# Design review: an antibody Fv against a phage LZ1 protein

The starting design was an antibody Fv that sat across a largely acidic face of its target, the uncharacterized 14.8 kDa protein in the frd-Gp32 intergenic region of Enterobacteria phage LZ1. All structures and changes in binding described here were predicted, not measured.

Target sequence: MEIGKKYELNPHRIKSFIDISSSNANMVGIIQENGGWFEVKSILSLDGFDYVTEIICANGEIYNDDGMGDDYFELSEEEFYCFREYKEPTSEEDKVEDKVYDVTKIHCIVDENNVDEIIELLRKTFKA

Starting design: VH: EVTLKESGPALVKPTQTLTLTCTFSGFIFKSPSISLGWIRQPPGKALEWLANIYYDDEKYYNPSLKNRLTISKDTSKNQVVLTMTNMDPVDTATYYCARFHKLSVDVWGQGTMVTVSS VL: DIQMTQSPSSLSASVGDRVTITCLASEDIDIKLAWYQQKPGKAPKLLIYAADNLYSGVPSRFSGSGSGTDYTLTISSLQPEDFATYYCQQKSNGVWTFGGGTKVEIK

Predicted starting complex, target first:
Amino acid sequence: MEIGKKYELNPHRIKSFIDISSSNANMVGIIQENGGWFEVKSILSLDGFDYVTEIICANGEIYNDDGMGDDYFELSEEEFYCFREYKEPTSEEDKVEDKVYDVTKIHCIVDENNVDEIIELLRKTFKA
Amino acid sequence: EVTLKESGPALVKPTQTLTLTCTFSGFIFKSPSISLGWIRQPPGKALEWLANIYYDDEKYYNPSLKNRLTISKDTSKNQVVLTMTNMDPVDTATYYCARFHKLSVDVWGQGTMVTVSS
Amino acid sequence: DIQMTQSPSSLSASVGDRVTITCLASEDIDIKLAWYQQKPGKAPKLLIYAADNLYSGVPSRFSGSGSGTDYTLTISSLQPEDFATYYCQQKSNGVWTFGGGTKVEIK
């Protein structure tokens, strides 16, 4: 990961990421609830590992290793493989290629604010 | 300089309880990215993880041994303590204190040999 | 319960040889694998984390590869100081599991 670059969770690796540590579910929540991607703002090198210690989410919210409780955000270099560089969709073909083929089940929370987005996600995910 | 030093008895009789103390220095034990714990190795055999503990007191135990293990910490003394009940000759091993990262173990103590014999 | 099977259990090699050690997981561990070197009477040392990342200070002749269930440690040109026992390790669901070890001996 590099300062100034944008990243998102690889959909195939979300389960693997949460398996690394029980607190990682909180960081999934931070990313997903704030627009689904983030820009790296700070990296600390310590004891032979790099750590992402501050991010800015897609909606402009900032999270870092000074956060309390569920607002704590820190990624170890050991966890970087769960992420991929985020690229804005530029065409309908690019959006189709972002579809996760291996998905057999989706768990999500639906409300009045996200129902149209969830319907769109389901159509893209299971369209075959 | 990060150091981990084990202390405890070298000889334990069968059925007795083993208590091992690890004294750590050279780092601040507060990050949720690290934990402290114990790994053992019987002579000539493989490594076996026992338990680890986080700063927030979250604890993990080897499922095959969890009925016999208790891990605790005293952060004011920079100590982590392992208790293992009902010791048996098959528990004879070198016991290592270790620092665990998310997916790897980067710092090991020198180890302490514990012999269980009648 | 994830089992880690290392092979071979031992091997004999000469200085300068290319050495390959294999670690098989009983299920997909998604590159959550580390390699350790241990010399007699000493604690293990971390060599590789996340399947293919070299730990700080480890010589570049060591490399890791693999995905899914199959992982490999390679020493490209064996040196006298590399005669040791090597262990793989996985972590899943808060459980740490080591392989049985591979002893690399002088031929």
């Amino acid at each position: 990961m590099e300062i100034g670059k944008k990243y998102e969770l690889n959909p195939h690796r979300i389960k693997s990421f949460i398996d690394i540590s029980s607190s990682n579910a909180n960081m999934v929540g931070i990313i997903q609830e704030n627009g689904g991607w983030f820009e790296v703002k700070s990296i600390l090198s310590l004891d032979g590992f790099d750590y992402v210690t501050e991010i800015i989410c897609a909606n402009g919210e900032i999270y870092n290793d000074d956060g309390m409780g569920d607002d704590y955000f820190e990624l170890s270099e050991e966890e970087f493989y769960c992420f991929r560089e985020y690229k804005e969709p530029t065409s309908e073909e690019d959006k189709v290629e972002d579809k996760v083929y291996d998905v057999t089940k989706i768990h999500c929370i639906v409300d009045e604010n996200n129902v149209d987005e969830i319907i769109e996600l389901l159509r893209k995910t299971f369209k075959a | 300089e990060v150091t981990l030093k084990e202390s405890g008895p070298a000889l334990v009789k069968p059925t007795q309880t083993l208590t091992l103390t690890c004294t750590f220095s050279g780092f601040i034990f507060k990050s949720p990215s690290i934990s402290l714990g114990w790994i053992r190795q019987p002579p000539g055999k493989a490594l076996e993880w026992l338990a680890n503990i986080y700063y927030d007191d979250e604890k993990y135990y080897n499922p095959s041994l969890k009925n016999r293990l208790t891990i605790s910490k005293d952060t004011s003394k920079n100590q982590v303590v392992l208790t293992m009940t009902n010791m048996d000759p098959v528990d004879t091993a070198t016991y290592y204190c270790a620092r665990f990262h998310k997916l790897s173990v980067d710092v090991w103590g020198q180890g302490t040999m514990v012999t269980v014999s009648s | 319960d994830i089992q880690m099977t290392q092979s071979p259990s031992s091997l004999s090699a000469s200085v300068g040889d290319r050495v390959t050690i294999t670690c098989l997981a009983s299920e997909d561990i998604d590159i959550k694998l580390a390699w350790y070197q241990q010399k007699p009477g000493k604690a293990p040392k971390l060599l590789i984390y996340a399947a293919d990342n070299l730990y700080s200070g480890v010589p570049s002749r060591f490399s890791g590869s693999g995905s899914g269930t199959d992982y490999t440690l390679t020493i490209s040109s064996l040196q006298p100081e590399d005669f040791a026992t090597y262990y793989c390790q996985q972590k899943s669901n808060g459980v740490w599991t080591f392989g049985g070890g591979t002893k690399v001996e002088i031929k």

Numbering is sequential along each chain. Antibody residues are marked heavy or light, and unmarked residues belong to the target.

CDR-H3 formed the centre of the interface. Heavy Lys102 and heavy Leu103 lay against Ile20, heavy Ser104 hydrogen-bonded to Glu78, and heavy Arg99 paired with Asp47. CDR-H1 met Tyr72 and Glu74. In CDR-L1, light Asp30 and light Lys32 formed salt bridges with Arg13 and Asp19, respectively. Both chains touched Phe49.

## Serine in place of heavy Tyr60, threonine in place of heavy Lys102, arginine in place of heavy Leu103

This variant ranked far worse than the starting design and could not be placed reliably on the target. Heavy Tyr60 had only grazed Ser22, whereas heavy Lys102 had paired with Glu79 and, with heavy Leu103, covered Ile20. The CDR-H3 edits were therefore the likelier cause, though neither was isolated.

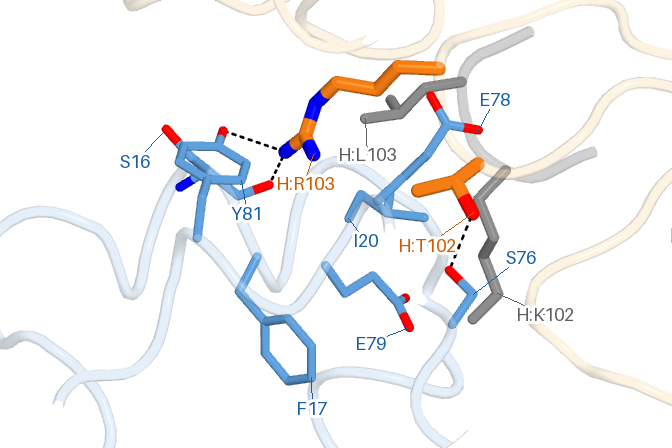
Heavy Thr102 and heavy Arg103 near Ile20, Glu78 and Glu79, with old side chains gray, new ones orange and target residues blue. Throughout, dashed lines are the polar contacts of just the one model drawn; the text goes by what most predictions agree on, which may be fewer bonds.

## Tyrosine in place of heavy Arg99, serine in place of heavy Lys102, arginine in place of heavy Leu103

These edits also ranked far worse than the start. With no dependable model of the complex, only the old contacts offered clues: the partners of Asp47 and Glu79 were gone, and a charged side chain again replaced the leucine beside nonpolar Ile20.

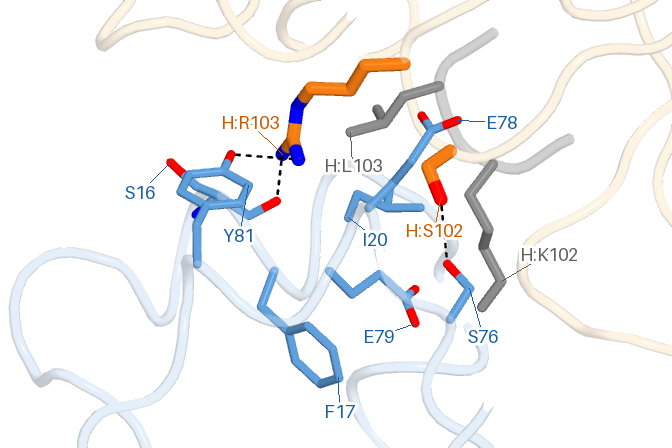
Heavy Ser102 and heavy Arg103 with Ile20, Glu78 and Glu79.

## Tyrosine in place of light Ile31

Tyrosine at this CDR-L1 position ranked better and became the running best. The isoleucine had touched only Tyr81, while the larger ring also reached Arg13. Aromatic rings pack well against arginine, so the broader contact plausibly explained the gain.

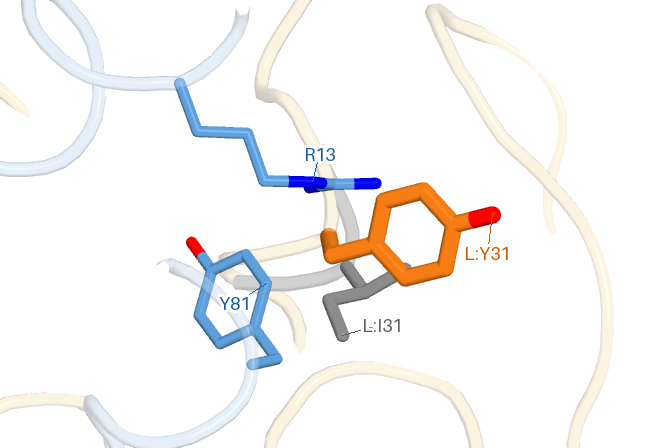
Tyrosine in place of light Ile31, with Arg13 and Tyr81.

## Asparagine in place of heavy Lys102

The asparagine variant ranked slightly worse than the running best. It kept the Ile20 contact and the backbone bond to Glu78, but lost Ser21, Asn24 and the salt bridge to Glu79. New hydrogen bonds to Ser76 and Glu79 may have partly compensated for the missing charge and reach.

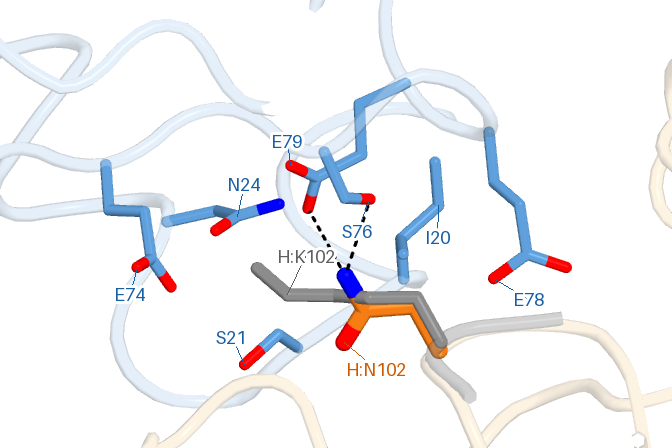
Asparagine in place of heavy Lys102, among Ile20, Asn24, Ser76 and Glu79.

## Serine in place of light Asn93

With serine in CDR-L3, the design ranked better, and the edit was carried forward. The backbone hydrogen bond to Asp19 remained, and the side chain added its own. The short hydroxyl was probably better placed for that carboxylate than the amide had been.

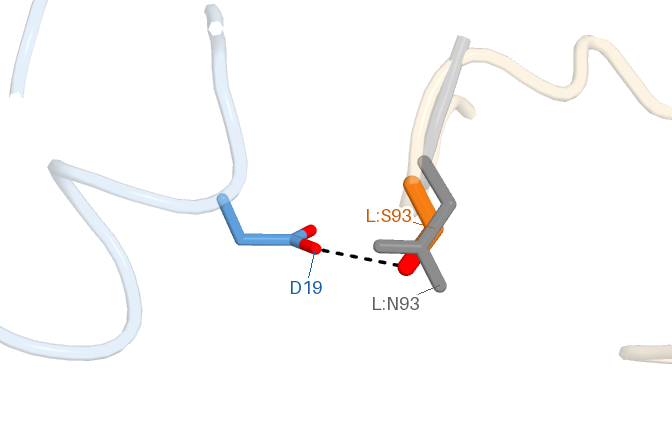
Serine in place of light Asn93, beside Asp19.

## Threonine in place of heavy Ser31

This CDR-H1 edit ranked level with the running best and was not kept. The hydrogen bond to Glu74 faded to a glancing contact. Elsewhere, bonds to Ser22 and Asn24 disappeared, and heavy Lys102 shifted its packing from Ser21 to Glu78. The contacts did not explain why these losses were tolerated.

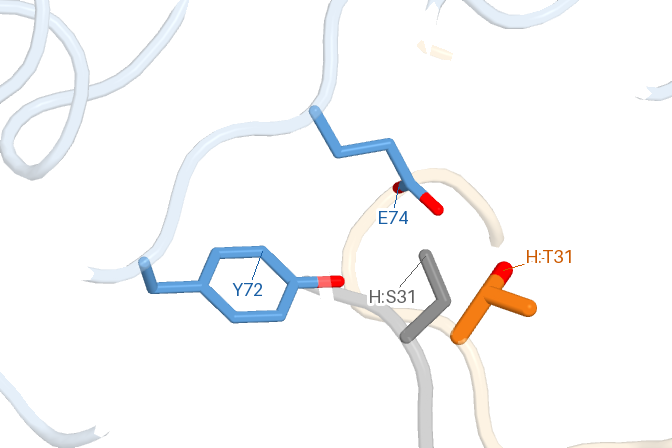
Threonine in place of heavy Ser31, with Tyr72 and Glu74.

## Threonine in place of heavy Ser33, histidine in place of light Tyr55, glycine in place of light Ser93

Together these ranked about the same, and the running best stood. The threonine added contact with Tyr51 and the histidine with Gly48, while glycine gave up the side-chain bond to Asp19. Heavy Asp106 also came near the like-charged Asp47. Gains and losses may have cancelled.

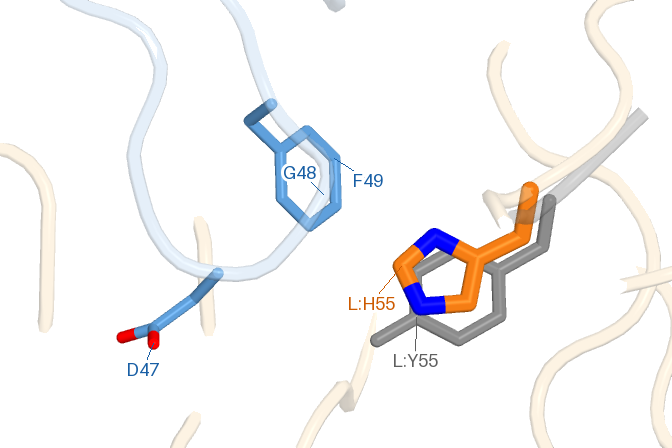
Histidine in place of light Tyr55, with Asp47, Gly48 and Phe49.

## Leucine in place of light Tyr49

Leucine at this framework position left the ranking essentially unchanged and was not retained. It still rested on Phe49 and Glu78, and light Asn53 took over hydrogen bonding to Glu77. Nonpolar bulk seemed sufficient here.

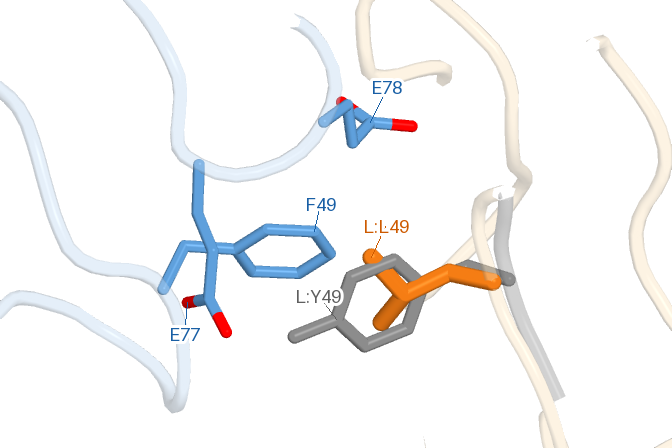
Leucine in place of light Tyr49, with Phe49, Glu77 and Glu78.

## Arginine in place of heavy Ser104

The arginine variant ranked slightly worse. It traded the serine's hydrogen bonds to Glu78 for a salt bridge and also reached Phe49, Tyr51 and Ser76. However, heavy Arg99 lost Asp47, and heavy Ser31 switched from Glu74 to Tyr72. Accommodating the long side chain apparently cost more than its new contacts returned.

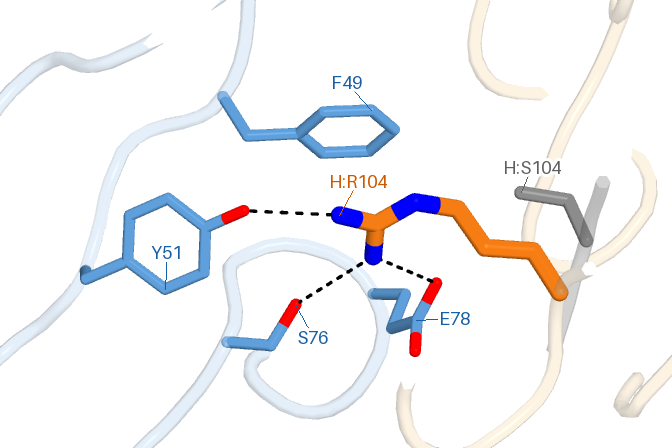
Arginine in place of heavy Ser104, among Phe49, Tyr51, Ser76 and Glu78.

## Isoleucine in place of heavy Leu103

Isoleucine ranked on a par with the running best, so leucine stayed. It preserved the contacts with Ile20 and Glu78 and added Tyr81, suggesting that either aliphatic shape fitted. New light-chain contacts with Glu120, Lys124 and Lys127 brought no evident benefit.

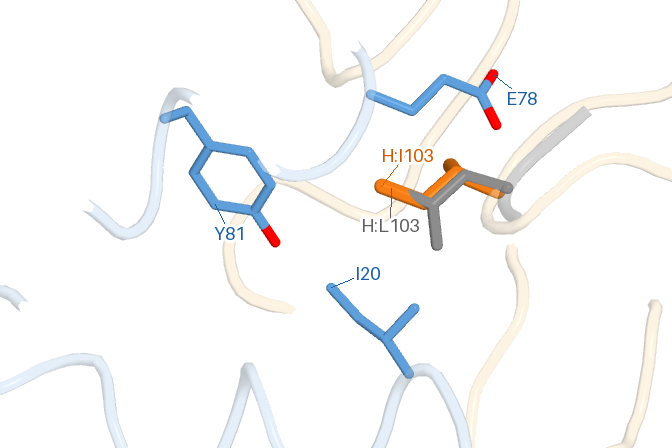
Isoleucine in place of heavy Leu103, with Ile20, Glu78 and Tyr81.

## Threonine in place of heavy Ser31, serine in place of heavy Asp106, histidine in place of light Tyr55

This combination ranked no better or worse and was set aside. The serine, the new histidine and heavy His101 all hydrogen-bonded to Asp47, and Leu46 joined the interface. Lost bonds from heavy position 31 to Glu74 and from heavy Glu58 to Ser22 may have offset those additions.

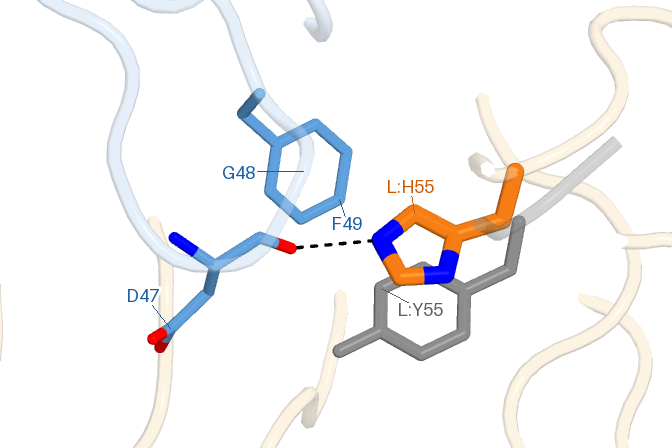
Histidine in place of light Tyr55, near Asp47, Gly48 and Phe49.

## Histidine in place of light Tyr55

Alone, this CDR-L2 edit ranked about the same and was not adopted. Histidine lay against Phe49 as tyrosine had, so either ring appeared adequate.

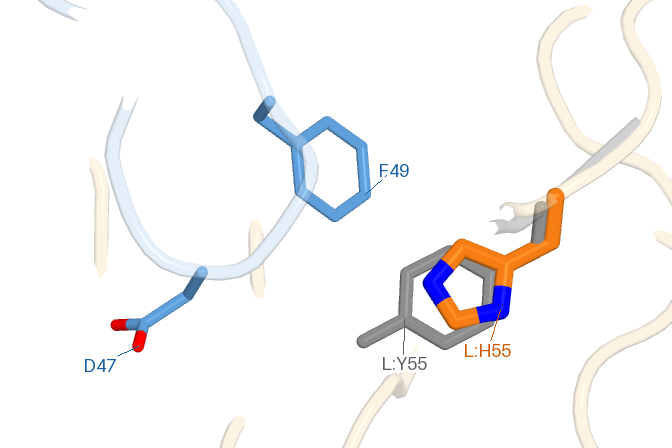
Histidine in place of light Tyr55, beside Asp47 and Phe49.

## Serine in place of heavy Asp106

The ranking hardly moved with this CDR-H3 edit, and aspartate remained. Serine exchanged the Phe49 contact for a hydrogen bond to Asp47. Leu46 again joined the interface, while heavy Glu58 lost Ser22. Removing a negative charge near Asp47 seemed to rearrange contacts without net gain.

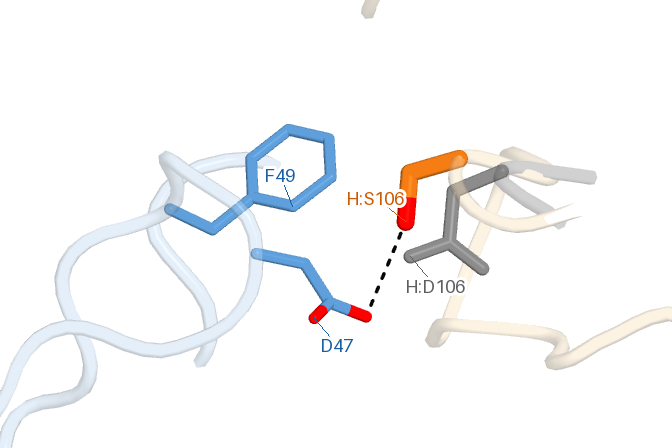
Serine in place of heavy Asp106, with Asp47 and Phe49.

## Glutamate in place of heavy Ser35, asparagine in place of light Lys32, glycine in place of light Ser93

This variant ranked far worse than the running best. Asp19 lost both its salt bridge to light Lys32 and its hydrogen bonds to light Ser93. The glutamate found no stable partner and added negative charge against an acidic target. Since the glycine had been tolerated in another combination, the other edits or their joint effect with it were the likelier cause.

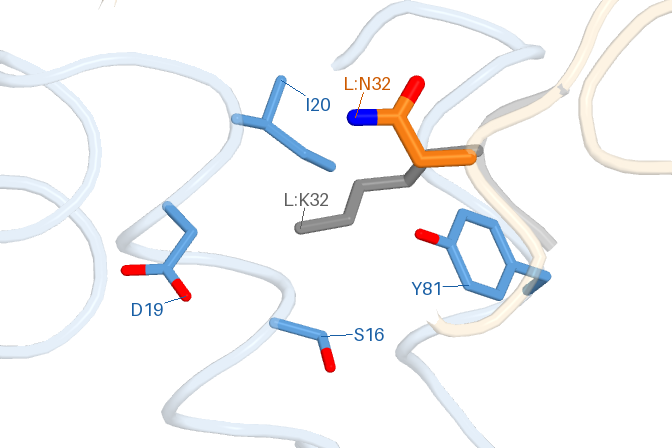
Asparagine in place of light Lys32, with Ser16, Asp19, Ile20 and Tyr81.

## Threonine in place of heavy Ser31, lysine in place of heavy Pro32, glycine in place of heavy His101

These edits ranked better and were carried forward together. The threonine hydrogen-bonded to both Tyr72 and Glu74. The lysine kept the packing against Tyr72 and added a backbone bond, perhaps through the amide hydrogen that proline lacks.

Glycine gave up the histidine's contacts with Phe49 and Tyr51, yet heavy Lys102 gained packing against Ser76 and Glu78, and heavy Leu103 against Tyr81. More flexible loops may have settled closer to the target. The threonine had been neutral alone, and no single edit could be credited.

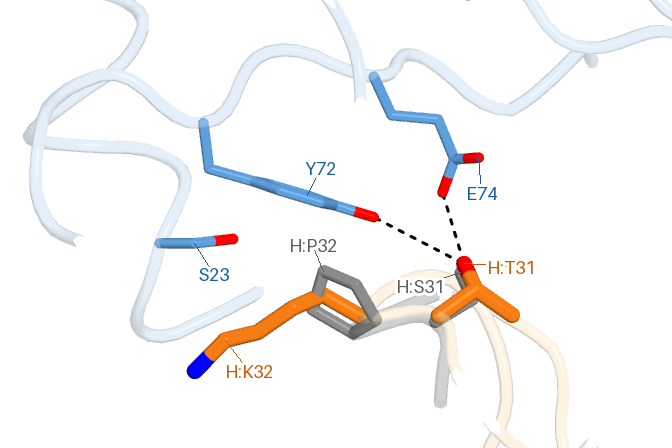
Heavy Thr31 and heavy Lys32 with Ser23, Tyr72 and Glu74.

## The final design

The last variant was the best overall and ranked far better than the start, with a confidently predicted interface. It carried light Tyr31, light Ser93, heavy Thr31, heavy Lys32 and heavy Gly101.

Final design: VH: EVTLKESGPALVKPTQTLTLTCTFSGFIFKTKSISLGWIRQPPGKALEWLANIYYDDEKYYNPSLKNRLTISKDTSKNQVVLTMTNMDPVDTATYYCARFGKLSVDVWGQGTMVTVSS VL: DIQMTQSPSSLSASVGDRVTITCLASEDIDYKLAWYQQKPGKAPKLLIYAADNLYSGVPSRFSGSGSGTDYTLTISSLQPEDFATYYCQQKSSGVWTFGGGTKVEIK

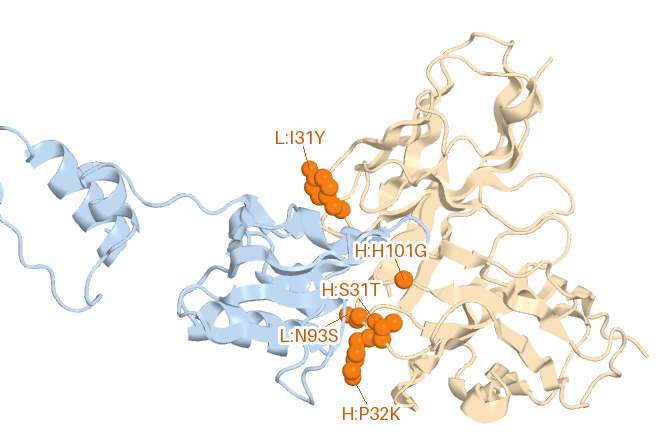
The final complex, with the target pale blue, the binder pale orange and side chains that differ from the start as orange spheres.

## What this target wants from a binder

The predictions favored a CDR-H3 centred on Ile20, Glu78 and Glu79, with a long cationic side chain at heavy 102, an aliphatic one at heavy 103 and a small hydroxyl at heavy 104. The best-ranked designs also paired heavy Arg99 with Asp47 and light Lys32 with Asp19.

Around that core, predicted binding improved with an aromatic ring at light 31 against Arg13 and Tyr81, and a short hydrogen-bond donor at light 93 facing Asp19. Heavy Thr31, heavy Lys32 and heavy Gly101 were favored as a set. The Phe49 edge was more permissive, accepting leucine at light 49, histidine at light 55 or serine at heavy 106 without gain.

The predictions argued against arginine at heavy 104 and, much more strongly, against combinations that replaced heavy Lys102 while putting arginine at heavy 103, or that stripped Asp19 of its partners while adding an acid at heavy 35. Extra contacts alone did not reliably improve the ranking.